The target was a DUF3052 domain-containing protein from a Flavobacteriaceae bacterium.

Target sequence: MTKRSSTTPLYKKLGITNDSNILVLNSPKSYIDFFSDFPVNVNIHITENRRQFEFIHVFVQTTEELEMFFKIAKKSLNNKGLLWISWPKKTSKIVSELDKFMILKYGLANGLVDTKVVSVDENWSGHKFVVRLCDRG

Starting minibinder sequence: SNEKYLQMFREFLEALAKEAGRMTPEEIASQIEGFMAEMAEDMREDEFQARKAAEKAGISVSSQ

The predicted pose of the binder on its target:
């Protein structure tokens, strides 16, 4: 009997691995509260430093937050890393001016390409971005 | 009307054109395909919401 992929744990959808250091910016709640299952030995950083990260997840509700946190995230992103940008779903109670097309255009204008969209939870969607191939070493 | 979606598509193409010289053909194709899929999903959602709003307002005899 084959299992459908709709049961894939969120951490796998996002690409979070054991024994990793990740950067999470502007999360609306404790990041691990999004997950029913979470990898072991993950160190969650909530402020940027001079370190480069292979995984960054940013939560934004306004254009101003997008501009500020995207700039921080891009500077902190390893050129082989994953950047997830999350914004509120239209069906959530969170009022936001952002939509998936604004997020896509912003990433594209800033040297990133979008590879997929997922549902993070009932209130949040996420766009996955990677560095353009020509900018990856 | 689809004027909203035509403008969204124009803005997307303008953004893509500015960056296309730094993208592979495969990356460009993937961005277009992704945009079209997301636009189609939004169009279906807009249709659903419009029908829902018309039902709530009791509009059954004037469909224009």
């Amino acid at each position: 009997m084959t299992k459908r992929s709709s049961t894939t744990p969120l951490y796998k959808k996002l690409g979070i691995t054991n024994d990793s250091n990740i950067l999470v910016l502007n999360s609306p709640k404790s990041y691990i509260d999004f997950f029913s299952d979470f990898p072991v030995n993950v160190n969650i950083h909530i402020t940027e430093n001079r370190r480069q990260f292979e995984f960054i997840h940013v939560f934004v509700q306004t254009t101003e937050e997008l501009e500020m946190f995207f700039k921080i995230a891009k500077k902190s992103l390893n050129n082989k890393g994953l950047l997830w940008i999350s914004w509120p779903k239209k069906t959530s109670k969170i009022v936001s001016e952002l939509d998936k097309f604004m997020i896509l255009k912003y990433g594209l204008a800033n040297g990133l390409v979008d590879t997929k969209v997922v549902s993070v939870d009932e209130n949040w969607s996420g766009h996955k971005f990677v560095v353009r191939l020509c900018d990856r070493g | 009307s689809n004027e909203k979606y035509l403008q969204m598509f124009r803005e997307f193409l303008e953004a893509l054109a500015k960056e296309a010289g730094r993208m592979t053909p495969e990356e460009i194709a993937s961005q277009i395909e992704g945009f079209m899929a997301e636009m189609a999903e939004d169009m279906r959602e807009d249709e659903f919401q419009a029908r829902k709003a018309a039902e709530k307002a009791g509009i059954s005899v004037s469909s224009q």

All structures and outcomes here came from computer predictions assessed at the binding interface, and none was measured.

The first candidate put E19→L into the starting design, which served as the initial reference, and the modelled interface deteriorated sharply. E19, on the binder's first helix, had rested against target L108, A109 and R132, forming a salt bridge with the arginine. Leucine offered a hydrophobic surface but no charge, and the binder could no longer be placed reliably. The charge pair probably mattered more than any extra hydrophobicity.

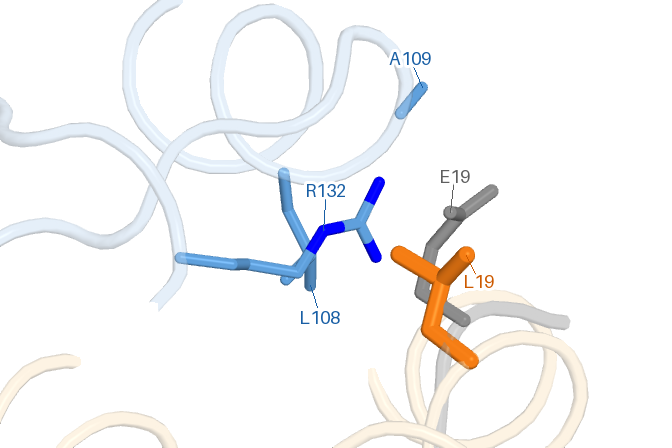
E19→L overlaid on the reference pose, with the old side chain in gray, the new one in orange and target L108, A109 and R132 in blue. These views use one predicted model apiece and draw its polar contacts as dashes; the description keeps to bonds found in a majority of the models.

Pairing E19→G with E41→Q was predicted to weaken binding greatly. Glycine removed the side chain that met target R132 and is also a poor helix former. Binder E41, on the second helix, had only grazed target K100. No dependable pose emerged, and although position 19 seemed the likelier cause, the two effects could not be separated.

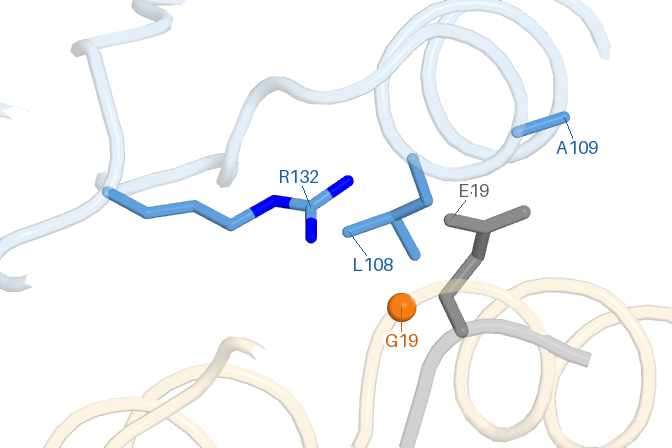
E19→G beside target L108, A109 and R132.

With G34→L and E38→V, both on the second helix, the modelled interface improved. G34 had made no lasting contact, whereas leucine lay along the target strand at D114, T115 and K116. Valine gave up E38's salt bridge to target K100 and its contact with V117, but stayed against K100 and F101. Binder F35 also reached target L104. Added nonpolar packing plausibly outweighed the lost charge pair, though neither mutation was tested alone. This candidate became the reference.

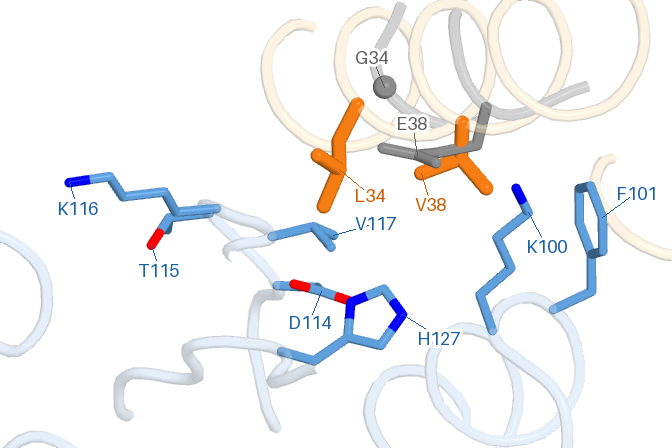
G34→L and E38→V with target K100, F101, D114 to V117 and H127.

F12→G, on the first helix, caused a large deterioration of the modelled interface. The phenylalanine ring had covered target L104 and L108, while glycine only brushed F101. Farther away, binder D42 stopped packing against target K100 and F101. Small gains by binder E11 and E41 apparently could not make up for uncovering the hydrophobic face of the target helix.

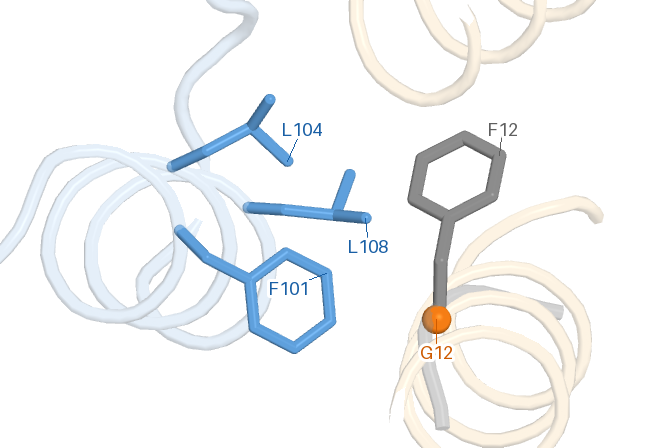
F12→G near target F101, L104 and L108.

The next candidate combined F12→I with A15→F, and predicted binding was much weaker. In the reference, F12 lay on target L104 and L108, and A15, a helical turn along, scarcely reached L108. The mutations in effect moved the aromatic ring along the helix, possibly leaving a gap at one site and crowding the other. The pose was too uncertain to confirm either idea.

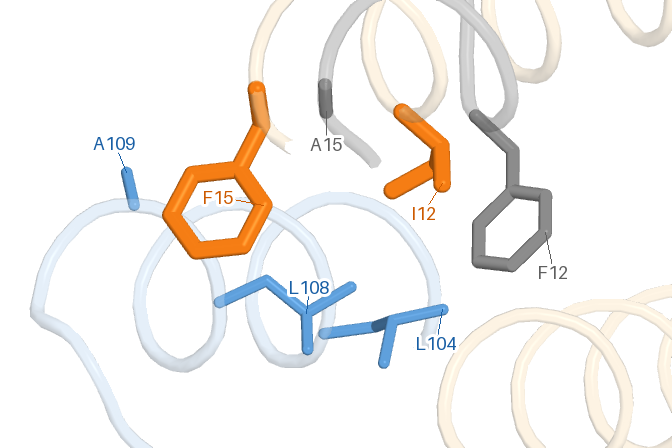
F12→I and A15→F facing target L104, L108 and A109.

When E19→L was combined with D42→W, the modelled interface deteriorated severely. D42, on the second helix, had formed salt bridges with target K90 and K100, and E19 had paired with target R132. Hydrophobic replacements could supply none of these attractions, and no convincing complex was predicted. Since E19→L had already been damaging alone, the result said little about tryptophan itself.

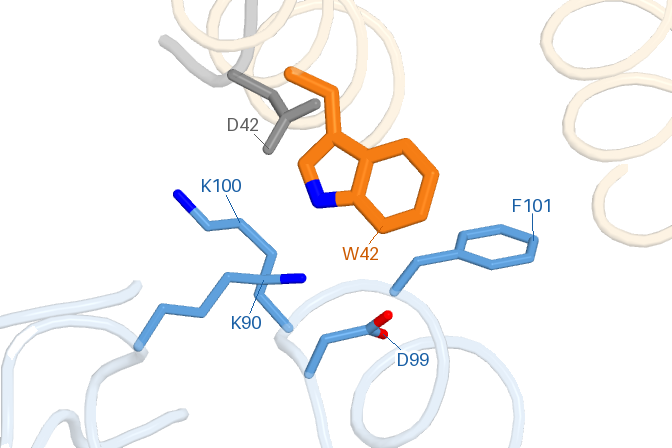
D42→W among target K90, D99, K100 and F101.

L16→N together with R22→E was predicted to weaken binding substantially. L16, on the first helix, had touched target L108, while R22, in the following loop, sat near the like charge of target R132. Reversing that charge might have relieved repulsion, but the binder had no well-defined position afterward. Putting polar asparagine against a target leucine may have cost more than glutamate could return.

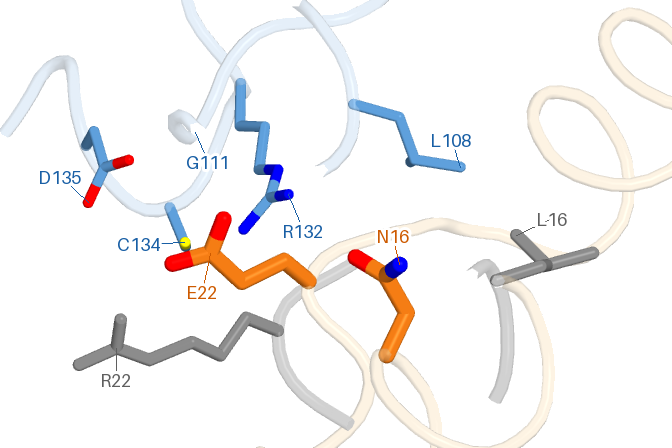
L16→N and R22→E superimposed on the reference pose, with target L108, G111, R132, C134 and D135.

On its own, E19→K made the modelled interface far worse. A positive side chain replaced the negative partner of target R132, and the prediction settled on no trustworthy arrangement. Lysine, like leucine before it, had carbons available for packing on target L108 and A109, so both single mutations pointed to the carboxylate as the important feature.

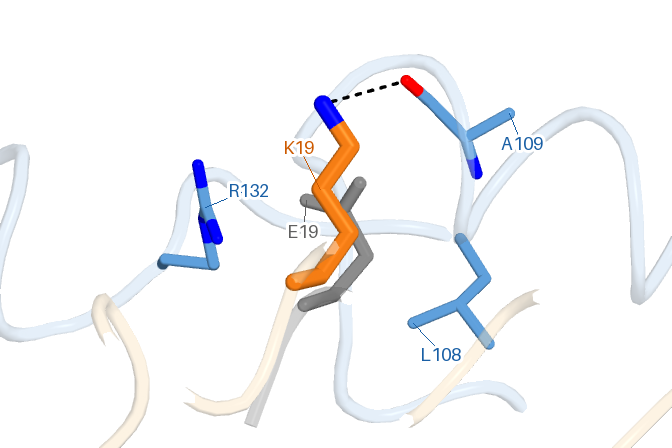
E19→K next to target L108, A109 and R132.

A candidate carrying both E19→K and R22→Y was also expected to bind much more weakly than the reference. Tyrosine removed the loop's positive charge near target R132, but lysine introduced another and abolished the salt bridge. The binder's placement remained uncertain, so any benefit of tyrosine was evidently too small to rescue the charge reversal.

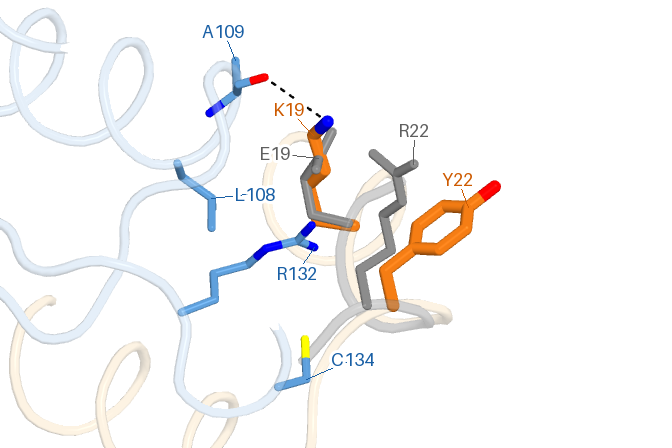
E19→K and R22→Y around target L108, A109, R132 and C134.

E27→D shortened a side chain on the second helix by one carbon, and the modelled interface deteriorated markedly. E27 had contacted target V113 and R132 and made a hydrogen bond to the backbone of L133. Aspartate kept all of this and also packed against L133, while binder T24 lost its contact with that residue. These modest shifts did not explain so large an effect.

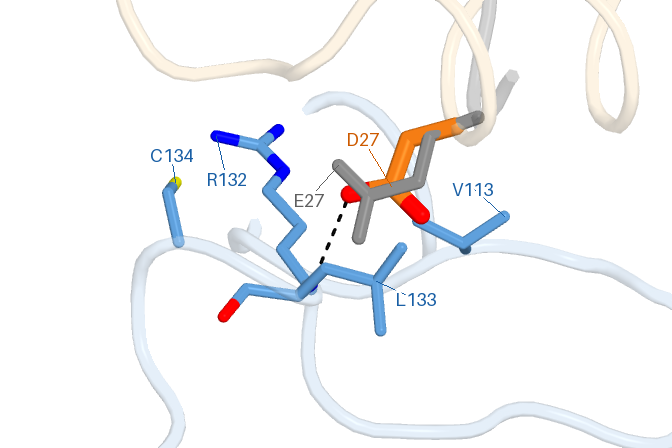
E27→D with target V113, R132, L133 and C134.

Introducing E19→Q and L34→G was predicted to weaken binding. Glutamine preserved the packing on target L108, A109 and R132, with a hydrogen bond in place of the salt bridge. The return to glycine at position 34 gave up most of the contact with target D114 to K116, and binder F35 slipped off target L104. The setback was milder than with other replacements of E19, perhaps because glutamine retained its shape and a polar link to the arginine.

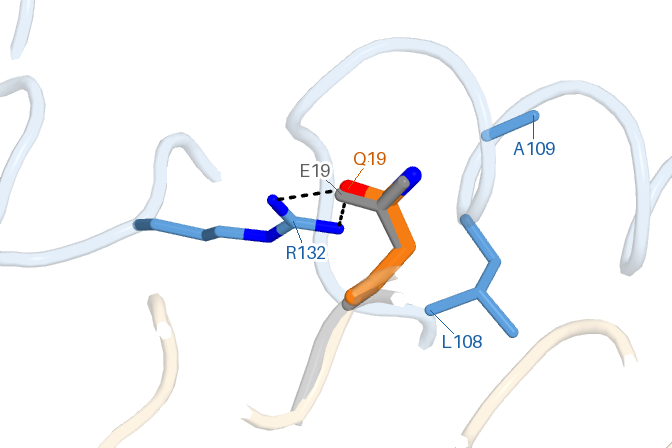
E19→Q against target L108, A109 and R132.

After Q31→R, on the second helix, the modelled interface deteriorated steeply. Q31 had fitted against target L108 and D114 and formed a hydrogen bond to the D114 backbone. A nearby aspartate might seem to invite arginine, but that bond involved the main chain rather than the acidic group. The longer, charged residue may not have fitted, although no reliable pose was available to show it.

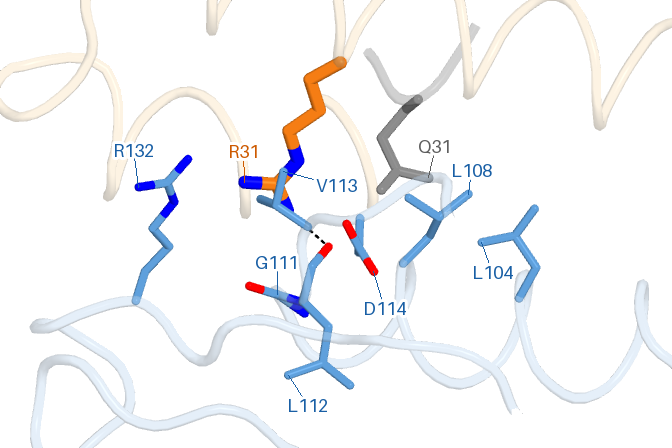
Q31→R amid target L104, L108, G111 to D114 and R132.

Much weaker binding was predicted for E19→S with Q31→M. Serine stayed by target L108 and hydrogen-bonded to its backbone, but no longer reached A109 or R132. Methionine spread over target L104, L108, V113 and D114, yet lacked glutamine's bond to the D114 backbone. Binder D42 also lost its salt bridge to target K90. Broader hydrophobic contact seemingly could not replace these specific polar links.

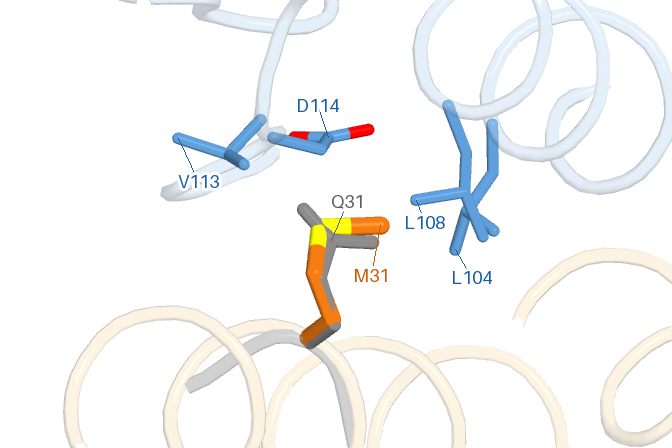
Q31→M alongside target L104, L108, V113 and D114.

V38→I added a single carbon on the second helix and was predicted to strengthen binding. Isoleucine kept valine's contacts with target K100 and F101 and extended to L104. Binder E41 also formed a salt bridge with target K100, the lysine that E38 had originally engaged. The slightly larger side chain probably filled this hydrophobic site more completely, and the candidate became the reference, carrying L34 and I38.

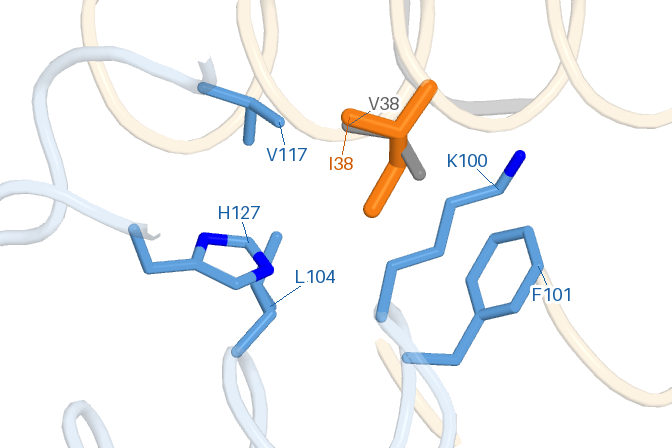
V38→I with target K100, F101, L104, V117 and H127.

The modelled interface deteriorated greatly with E19→V and T24→M. Valine touched only target L108, losing A109 and the salt bridge to R132. In the loop, methionine met target L133 just as threonine had, while binder M23 lost contact with target R132. The loss of glutamate again seemed the likelier cause, though T24→M was never tested separately.

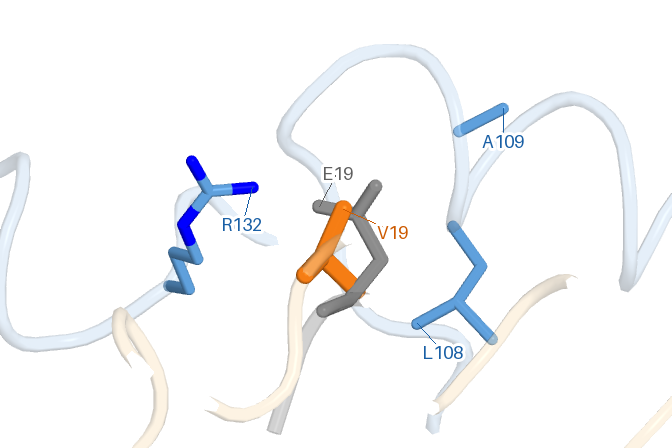
E19→V close to target L108, A109 and R132.

Combining A15→I with S60→K improved the modelled interface. Where alanine on the first helix had hardly reached target L108, isoleucine nestled against K105, L108 and A109. Binder F12 gained contact with target F101, although binder M39 and D42 lost some packing in that area. Position 60, in a loop, had no persistent target contact as either serine or lysine. The contacts therefore suggested that isoleucine filled unused space, but its effect was not isolated. Both mutations passed into the new reference.

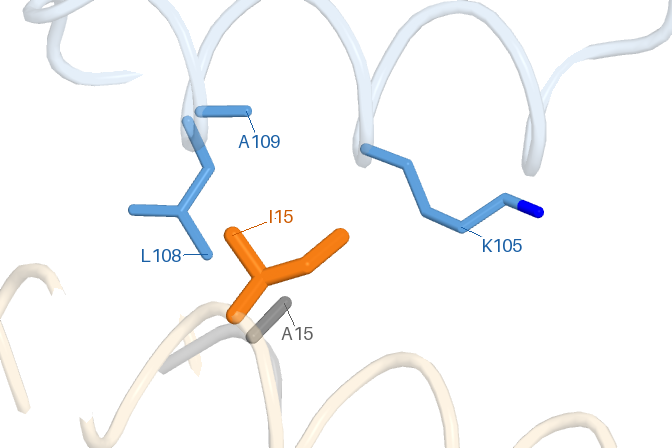
A15→I facing target K105, L108 and A109.

R22→K left predicted binding essentially unchanged. Lysine kept a positive charge in the binder loop near target R132, so any repulsion presumably persisted. Binder L34 lost a contact with target L104 without evident cost, and the reference was retained.

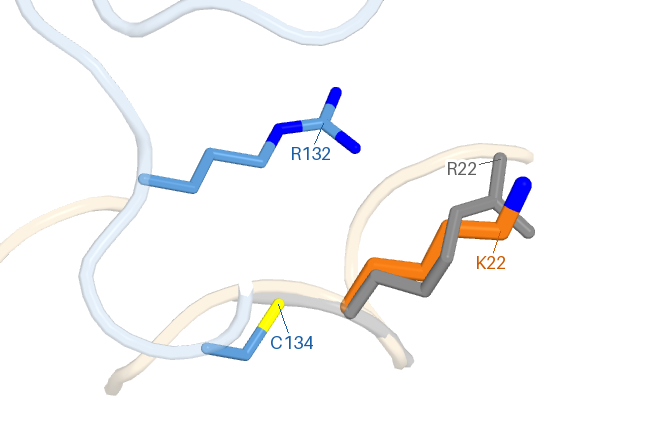
R22→K near target R132 and C134.

The best design overall carried A15→I, G34→L, E38→I (by way of valine) and S60→K. It was predicted to bind far more strongly than the starting design, and its interface was modelled with confidence.

Final sequence: SNEKYLQMFREFLEILAKEAGRMTPEEIASQIELFMAIMAEDMREDEFQARKAAEKAGIKVSSQ

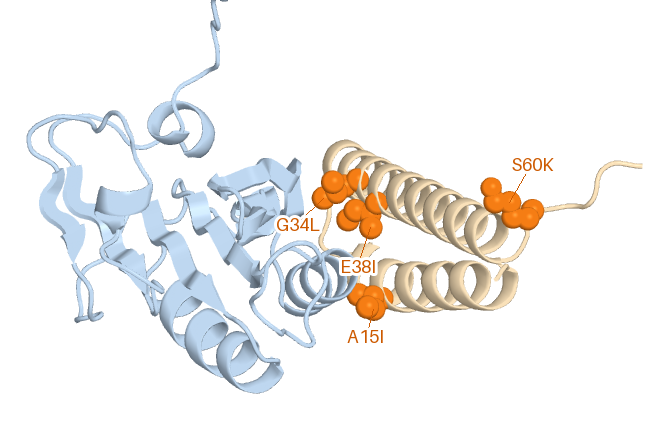
The whole final complex, with the target in pale blue, the binder in pale orange and the side chains that differ from the start as orange spheres.

Taken together, the predictions favored a binder that covered the target's hydrophobic helix face at F101, L104 and L108. Binder M8, F12, I15 and L16 did this from the first helix, and L34, F35 and I38 from the second, with L34 also reaching the neighboring target strand. Position 12 did best with its aromatic ring. Every improved candidate placed a branched aliphatic side chain at position 15, 34 or 38, and the first two of these had started as small residues with little or no target contact.

Around that patch, the predictions favored keeping specific polar partners: glutamate at binder position 19 for target R132, glutamate at 27 for the target L133 backbone, and glutamine at 31 for the target D114 backbone. The best design also paired binder E11 with target K105, and binder E41 and D42 with target K100, though their individual worth was not established. The changes to avoid were removing or reversing the charge at 19, stripping the side chain from 12, shortening 27 and putting arginine at 31. A polar residue at 16 and an aromatic one at 15 were also suspect, but each had appeared only alongside another mutation.